Target, a Mor transcription activator domain-containing protein from Ruegeria sp. ANG-R: MVWKGDMADVADICGEDVALQLCERLPGIVVNVPKVVIETGYITKLDVDIAERLVAGFGGDRVYVPSQRPTFRETFAAIECLVDKGLTVPQIALRLGYTESWVRRCRKKAGAPQIPNKPDPRQLPLF

Starting binder, a nanobody: QVQLVESGGGLVQAGGSLRLSCAASGFLSDDITDHWYRQAPGKEREWVAAIRSGSGNTHYADSVKGRFTISRDNAKNTVYLQMNSLKPEDTAVYYCNVRDKLYYFISYDYWGQGTQVTVSS

Predicted complex (target, then binder):
């Protein structure tokens, strides 16, 4: 399993089976992990041993559990965040784990302007 | 591109101390987790410690709790691992990792080249 985001941290800190159960039972949920195992809230959706390990590793922290598949809107928002930070399409594709073609098609479907593969030469002197 | 440069490794006697540094350059988002990993000869790489950017919470492997301290200097964009009460079993190449969590379902890991820590008995 290739873990991403907060679940990668959970997998490293608490174990992959903890990350797996979170993704299986609480997709799309922001979990505020209590400092001790309690009988209320999202922690009760987990097996007791999983909850204990999550609390031991992340007590007092919050983790986002991704949905199984990002929506188009979520995907486009992530692409646009990187565009706003000045990344090129190859950099965006690499960072997000998509193909360059897919990134361009996603942006075209949303009506966004195309981004050149390399910087405009007139912008380079600004460095 | 993000570049990570580790330093501070070396040879030390058991019971001694070392402080590892990992300086980052390049673009990182404001939602990152810094990690230290280590790999001893003939063993799989193991996670050692983490510090999360948002909460500042620190996390440690059981084998190093109470002996190692991870910290971050945001002004220098540098993470540290203070290693005290070193044991021969701490001998390993130590790797700095930055997990950039640009979006909740998207992340990218950056790795340093590693720095050798050798603890003699």
């Amino acid at each position: 399993m290739v873990w991403k985001g907060d679940m990668a941290d959970v997998a490293d800190i608490c174990g992959e089976d903890v990350a797996l159960q979170l993704c299986e039972r609480l997709p799309g949920i922001v979990v505020n992990v209590p400092k001790v195992v309690i009988e209320t809230g999202y922690i009760t959706k987990l097996d007791v041993d999983i909850a204990e390990r999550l609390v031991a590793g992340f007590g007092g922290d919050r983790v986002y559990v991704p949905s199984q598949r990002p929506t188009f809107r979520e995907t486009f928002a992530a692409i646009e965040c990187l565009v706003d930070k000045g990344l090129t399409v190859p950099q965006i594709a690499l960072r997000l784990g998509y193909t360059e073609s897919w990134v361009r098609r996603c942006r075209k479907k949303a009506g966004a302007p195309q981004i050149p593969n390399k910087p405009d030469p007139r912008q380079l002197p600004l460095f | 591109q993000v570049q990570l440069v580790e330093s501070g490794g070396g040879l030390v006697q058991a019971g001694g101390s070392l402080r590892l540094s990992c300086a980052a350059s390049g673009f990182l988002s404001d939602d990152i987790t810094d990690h230290w990993y280590r790999q001893a000869p003939g063993k799989e790489r193991e996670w050692v410690a983490a510090i999360r950017s948002g909460s500042g919470n620190t996390h440690y492997a059981d084998s190093v709790k109470g002996r190692f301290t991870i910290s971050r200097d945001n002004a220098k964009n540098t993470v540290y691992l203070q290693m005290n009460s070193l044991k021969p079993e701490d001998t390993a190449v130590y790797y700095c990792n930055v997990r950039d969590k640009l979006y909740y379902f998207i992340s990218y890991d950056y790795w340093g080249q590693g720095t050798q820590v050798t603890v003699s008995s």

The site combines an acidic helix (target D6, D9, D12), a strand carrying D61, R62 and Y64, and a helical surface running from E74 to L96. Residues are numbered sequentially along each chain, without antibody numbering. All structures and binding effects here come from a model, and none is an experimental result. Each mutant is compared with the template, the best design so far.

## Mutant 1

What do Y104W and F105Y do in the binder's CDR3 loop?

Prediction: The score is essentially unchanged, and the template stays. W104 still lies against target Y64 and E74 but loses tyrosine's hydrogen bond to E74. Y105 gains one to that residue's backbone, so the changes may cancel.

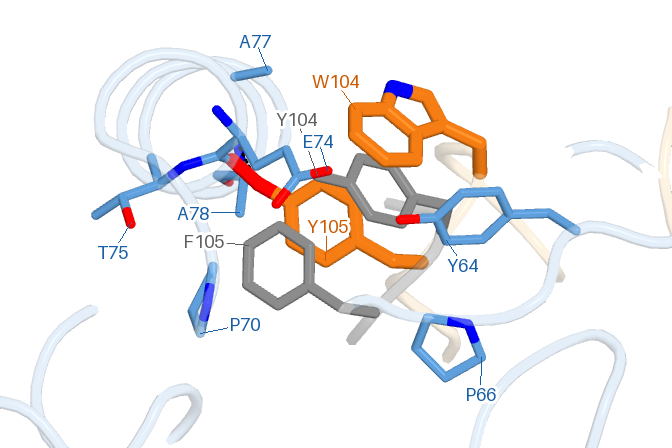
Y104W and F105Y near target Y64, P66 and E74, with old side chains gray, new ones orange and target residues blue. Dashes in these pictures mark polar contacts in a single prediction; the discussion ignores those that don't recur across predictions.

## Mutant 2

How does CDR3's Y104N fare alongside R52K, N57Y and H59Q in CDR2?

Prediction: This mutant comes out far behind. The model cannot place it reliably. In the template, R52 forms salt bridges with target D6, D9 and D61, a network lysine may struggle to span, though any of the four mutations could contribute.

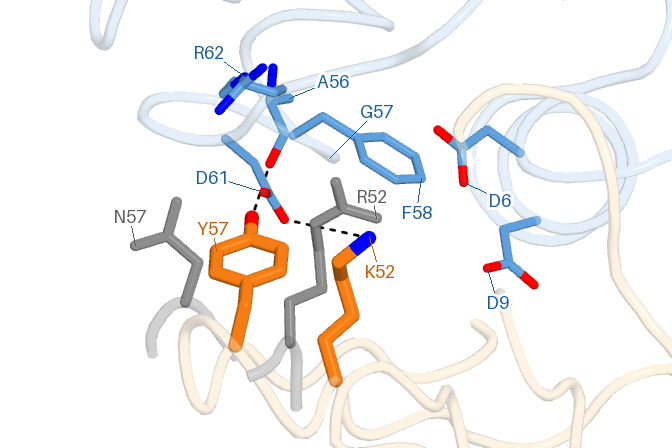
R52K and N57Y beside target D6, D9, F58 and D61.

## Mutant 3

What if R52K comes with K101S, F105M and Y108L in CDR3?

Prediction: Binding is far less likely, by the model, and no dependable pose emerges. Serine cannot reproduce K101's salt bridges to target D6 and D9, and two contacting aromatic rings disappear. R52K is again a suspect but is not isolated.

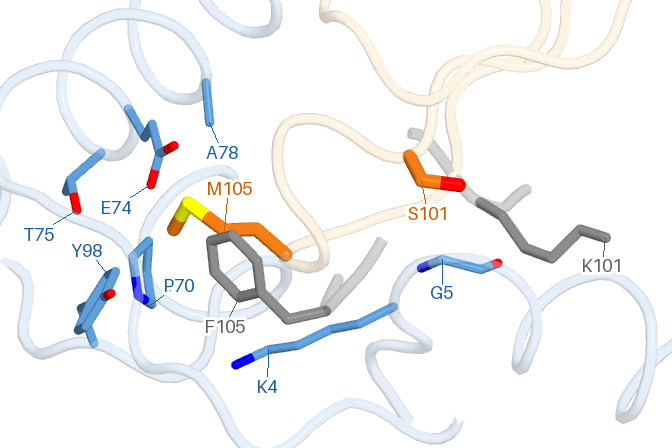
F105M and K101S near target G5, P70, E74 and A78.

## Mutant 4

Does Y110F, at the end of CDR3, matter?

Prediction: The effect is neutral, so the template remains. Neither ring touches the target consistently, leaving the hydroxyl no evident interface role in this pose.

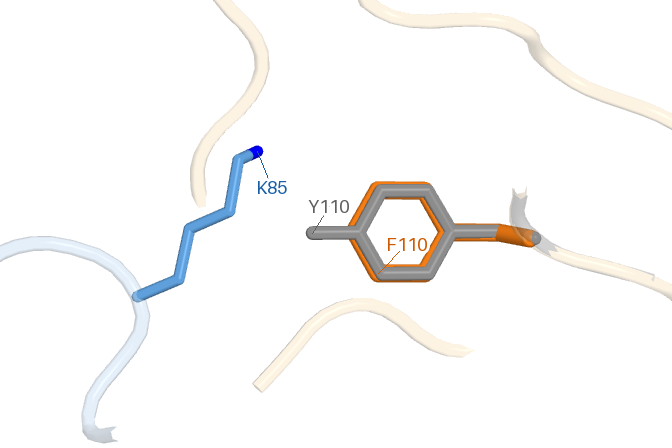
Y110F near target K85, with the old binder overlaid on the new pose.

## Mutant 5

What follows from G54R and S55T in CDR2, plus K101N and Y104R in CDR3?

Prediction: The mutant is superior by the score and becomes the template. The pose shifts. Where glycine had no steady contact, R54 forms a salt bridge with target D6, hydrogen-bonds to R62's backbone and rests against Y64, despite R62's like charge. R104 lies along target V30 and Y64.

T55 loses a hydrogen bond to target D61, and N101 gives up lysine's salt bridges. R54's new contacts may outweigh these losses, but the four mutations share the credit.

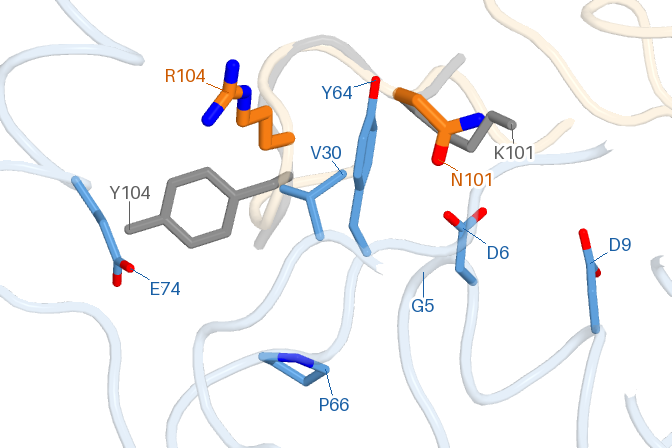
Y104R and K101N among target D6, D9, V30 and Y64.

## Mutant 6

What happens with T33N in CDR1?

Prediction: It is predicted to improve binding and is carried forward. Threonine's hydrogen bond to target D9 disappears, and asparagine only grazes D6 and D9, which hardly explains the gain. The benefit may be indirect: binder R99 now meets target A8, and N101 meets target Y64.

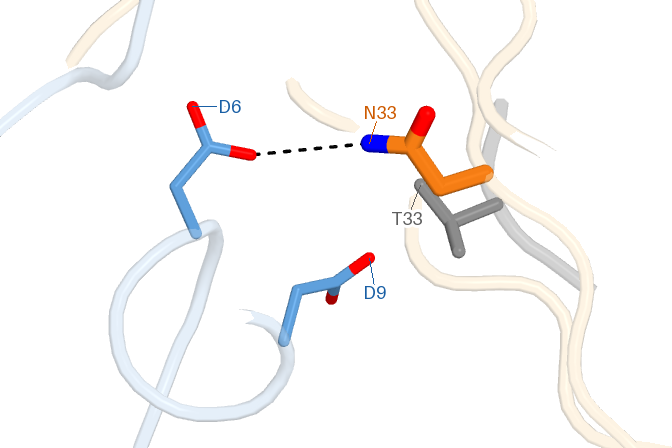
T33N beside target D6 and D9.

## Mutant 7

How do R52Y in CDR2 and Y108E in CDR3 compare with the template?

Prediction: The effect is strongly negative. Y52 hydrogen-bonds to target D9 and still touches F58, but the salt bridges to D6, D9 and D61 vanish. E108 stays against target R95. Losing a positive charge among the aspartates is the likelier cause.

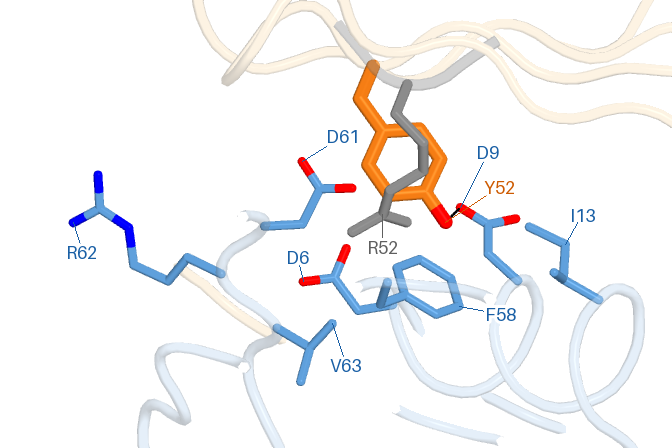
R52Y among target D6, D9, F58 and D61.

## Mutant 8

What does N33F do in CDR1?

Prediction: It is expected to impair binding severely, and the model finds no convincing complex. A bulky, nonpolar ring probably fits poorly beside target D6 and D9, where the smaller threonine and asparagine are both accommodated.

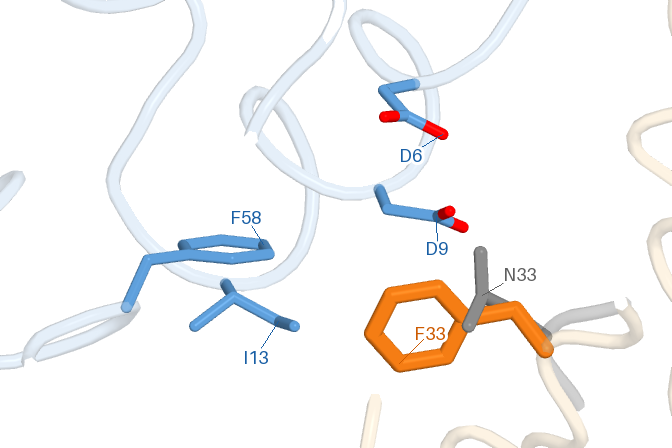
N33F near target D6, D9, I13 and F58.

## Mutant 9

What comes of F27L in CDR1 with I106V in CDR3?

Prediction: The pair comes out behind. F27 rests on target L82, K85 and R95, whereas L27 makes no lasting contact. V106 keeps target A78 and adds L96. Binder D31 also loses its hydrogen bond to target Y64, so the cause remains uncertain.

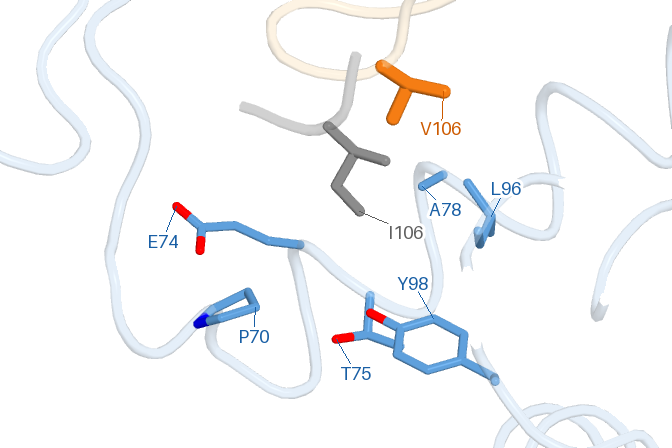
I106V near target A78 and L96.

## Mutant 10

How do Y103F and Y108S affect CDR3?

Prediction: The mutant is far inferior by the score. F103 settles against target A78, C81, L82 and L96, a reasonable home for a nonpolar ring. However, S108 no longer reaches target R95, and framework Y37 leaves target D12. These losses may dominate.

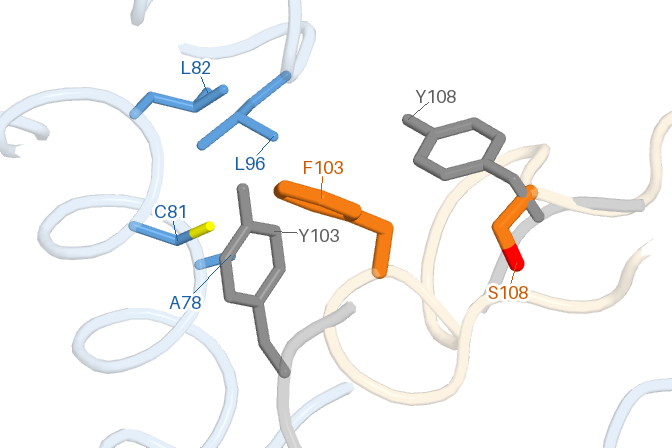
Y103F and Y108S near target A78, C81, L82 and L96, with the old binder overlaid on the new pose.

## Mutant 11

What about T55V in CDR2 with N101R, Y103L and Y110H in CDR3?

Prediction: Modelled binding is much poorer. R101 forms a salt bridge with target D6, but the pose moves, and V55, L103 and H110 lose their holds on target D61, A77/A78 and R95, respectively. Individual effects cannot be separated here.

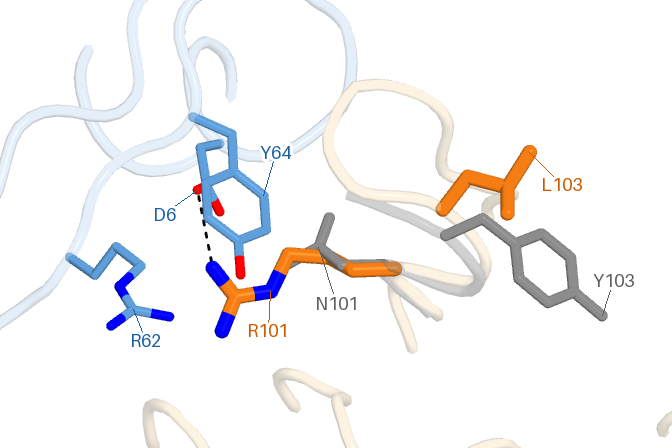
Y103L and N101R near target D6, R62 and Y64, with the old binder overlaid on the new pose.

## Mutant 12

What results from F27V in CDR1 and Y103K in CDR3?

Prediction: The score holds roughly level, and neither is adopted. V27 merely brushes target K85, while K103 keeps A77 but loses A78. Neither ring seems essential, which cautions against blaming mutant 9 on the loss of F27 alone.

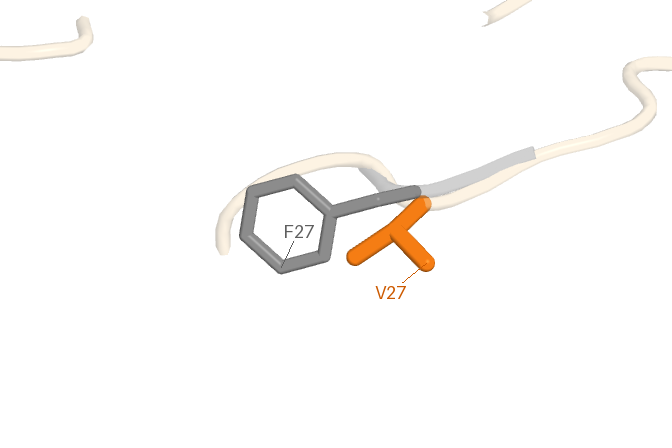
F27V, with the old binder overlaid on the new pose and no target residue near enough to draw.

## Mutant 13

What does CDR3's N101R do alone?

Prediction: It falls far behind the template. A salt bridge replaces the hydrogen bond to target D6, yet binder D31 and R54 lose hydrogen bonds to target Y64 and the R62 backbone, as in mutant 11. Although lysine sat here in the starting pose, arginine appears to unsettle its present neighbours.

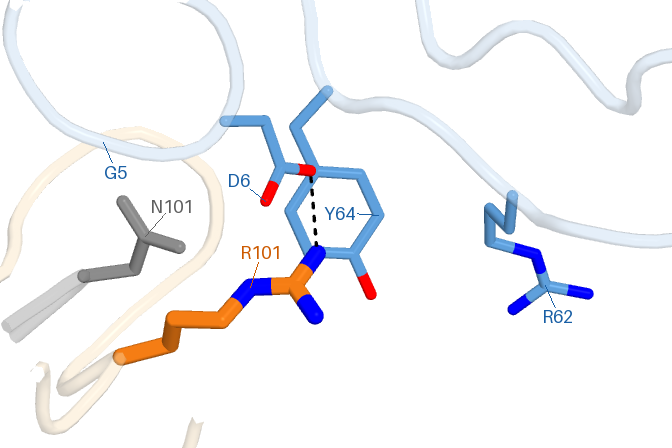
N101R among target G5, D6, R62 and Y64.

## Mutant 14

How do I32N in CDR1 and N57D in CDR2 fare?

Prediction: The effect is positive, and both enter the template. Binder position 32 has no steady target contact before or after, and position 57 only skims target G59 either way. The contacts leave this gain unexplained.

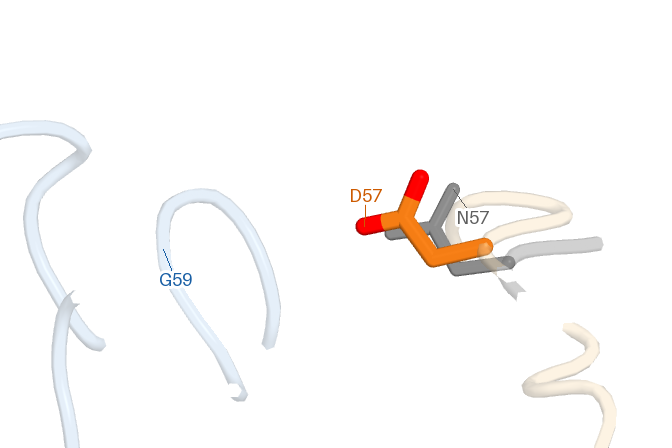
N57D beside target G59.

## Mutant 15

What happens when H35N in CDR1 joins R104K in CDR3?

Prediction: The mutant is much less likely to bind, by the model, and its placement is uncertain. Asparagine may not reproduce H35's hydrogen bond to target D9. Lysine keeps R104's charge but lacks its flat end group for lying against target V30 and Y64. Either could matter.

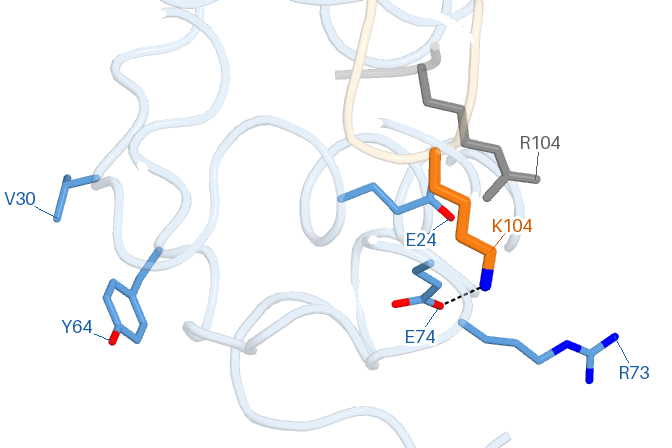
R104K near target V30, Y64 and E74.

## Mutant 16

And N33H in CDR1?

Prediction: The effect is sharply negative, with no trustworthy pose. Histidine is polar yet fares like phenylalanine, suggesting that ring bulk is the difficulty beside target D6 and D9.

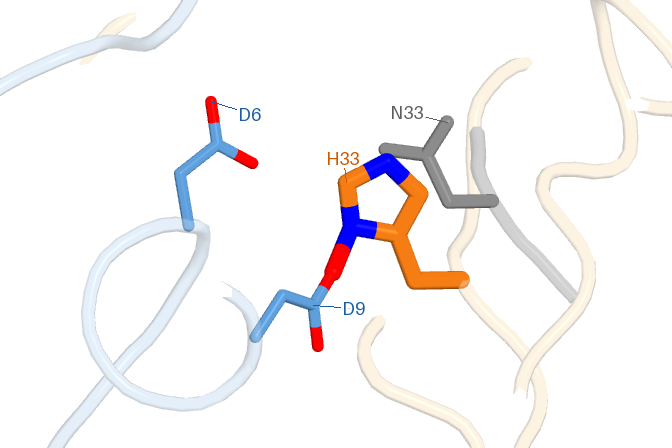
N33H beside target D6 and D9.

## Mutant 17

What do F105Y and Y108I change in CDR3?

Prediction: The mutant about ties with the template, which stays. Y105 adds target S67 and P70 and a hydrogen bond to E74, while I108 still meets target R95. Binder R54 loses its salt bridge to target D61, perhaps offsetting the additions.

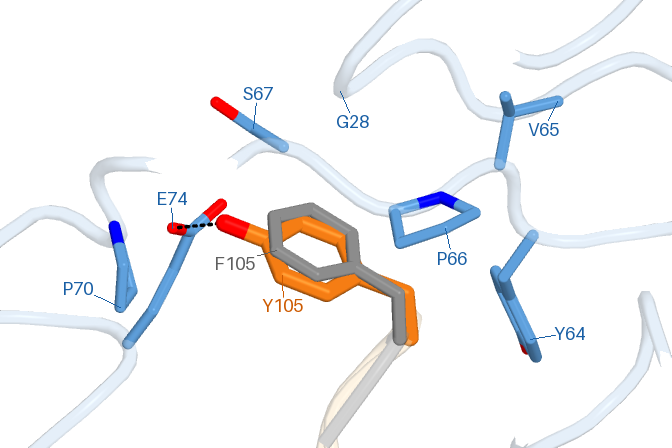
F105Y among target G28, Y64, P66, P70 and E74.

## Mutant 18

What is the effect of R54D in CDR2?

Prediction: It is predicted to impair binding greatly, leaving no well-defined complex. In the template, R54 pairs with target D61 and hydrogen-bonds to Y64. Aspartate is shorter and probably repelled by D61, even with the positive target R62 nearby.

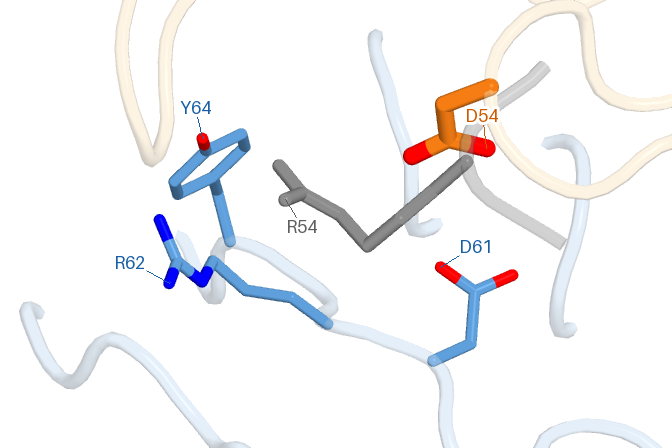
R54D overlaid on the template's pose, near target D61, R62 and Y64.

## The overall best

Mutant 14 is the best design and is predicted to bind far better than the start. It carries I32N, T33N, G54R, S55T, N57D, K101N and Y104R.

Final sequence: QVQLVESGGGLVQAGGSLRLSCAASGFLSDDNNDHWYRQAPGKEREWVAAIRSRTGDTHYADSVKGRFTISRDNAKNTVYLQMNSLKPEDTAVYYCNVRDNLYRFISYDYWGQGTQVTVSS

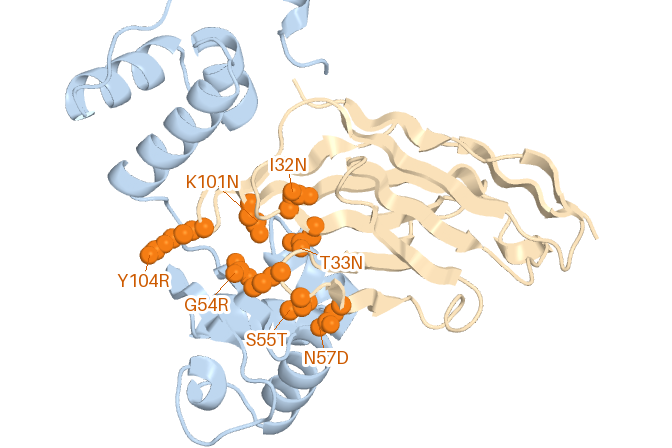
The final complex, with the target pale blue, the binder pale orange and side chains that differ from the start as orange spheres.

## What does this target want?

The predictions favor positive charges and hydrogen-bond donors facing the acidic patch: binder R52 against target D6, D9 and D61, R54 against D61, and H35 and R99 against D9. Framework Y37 and W47, with H59, cover target D12 and I13, though their individual roles are untested.

Around target Y64, the favored design places R104 and an aromatic residue at 105. Binder position 108 appears to need a sizeable side chain against target R95, with tyrosine or isoleucine tolerated. Positions 27 and 103 allow some variation.

Asparagine is favored at binder positions 33 and 101. The model argues against rings at 33, arginine at 101 and aspartate at 54. Every mutant replacing R52 also scores far lower, although each carries other mutations.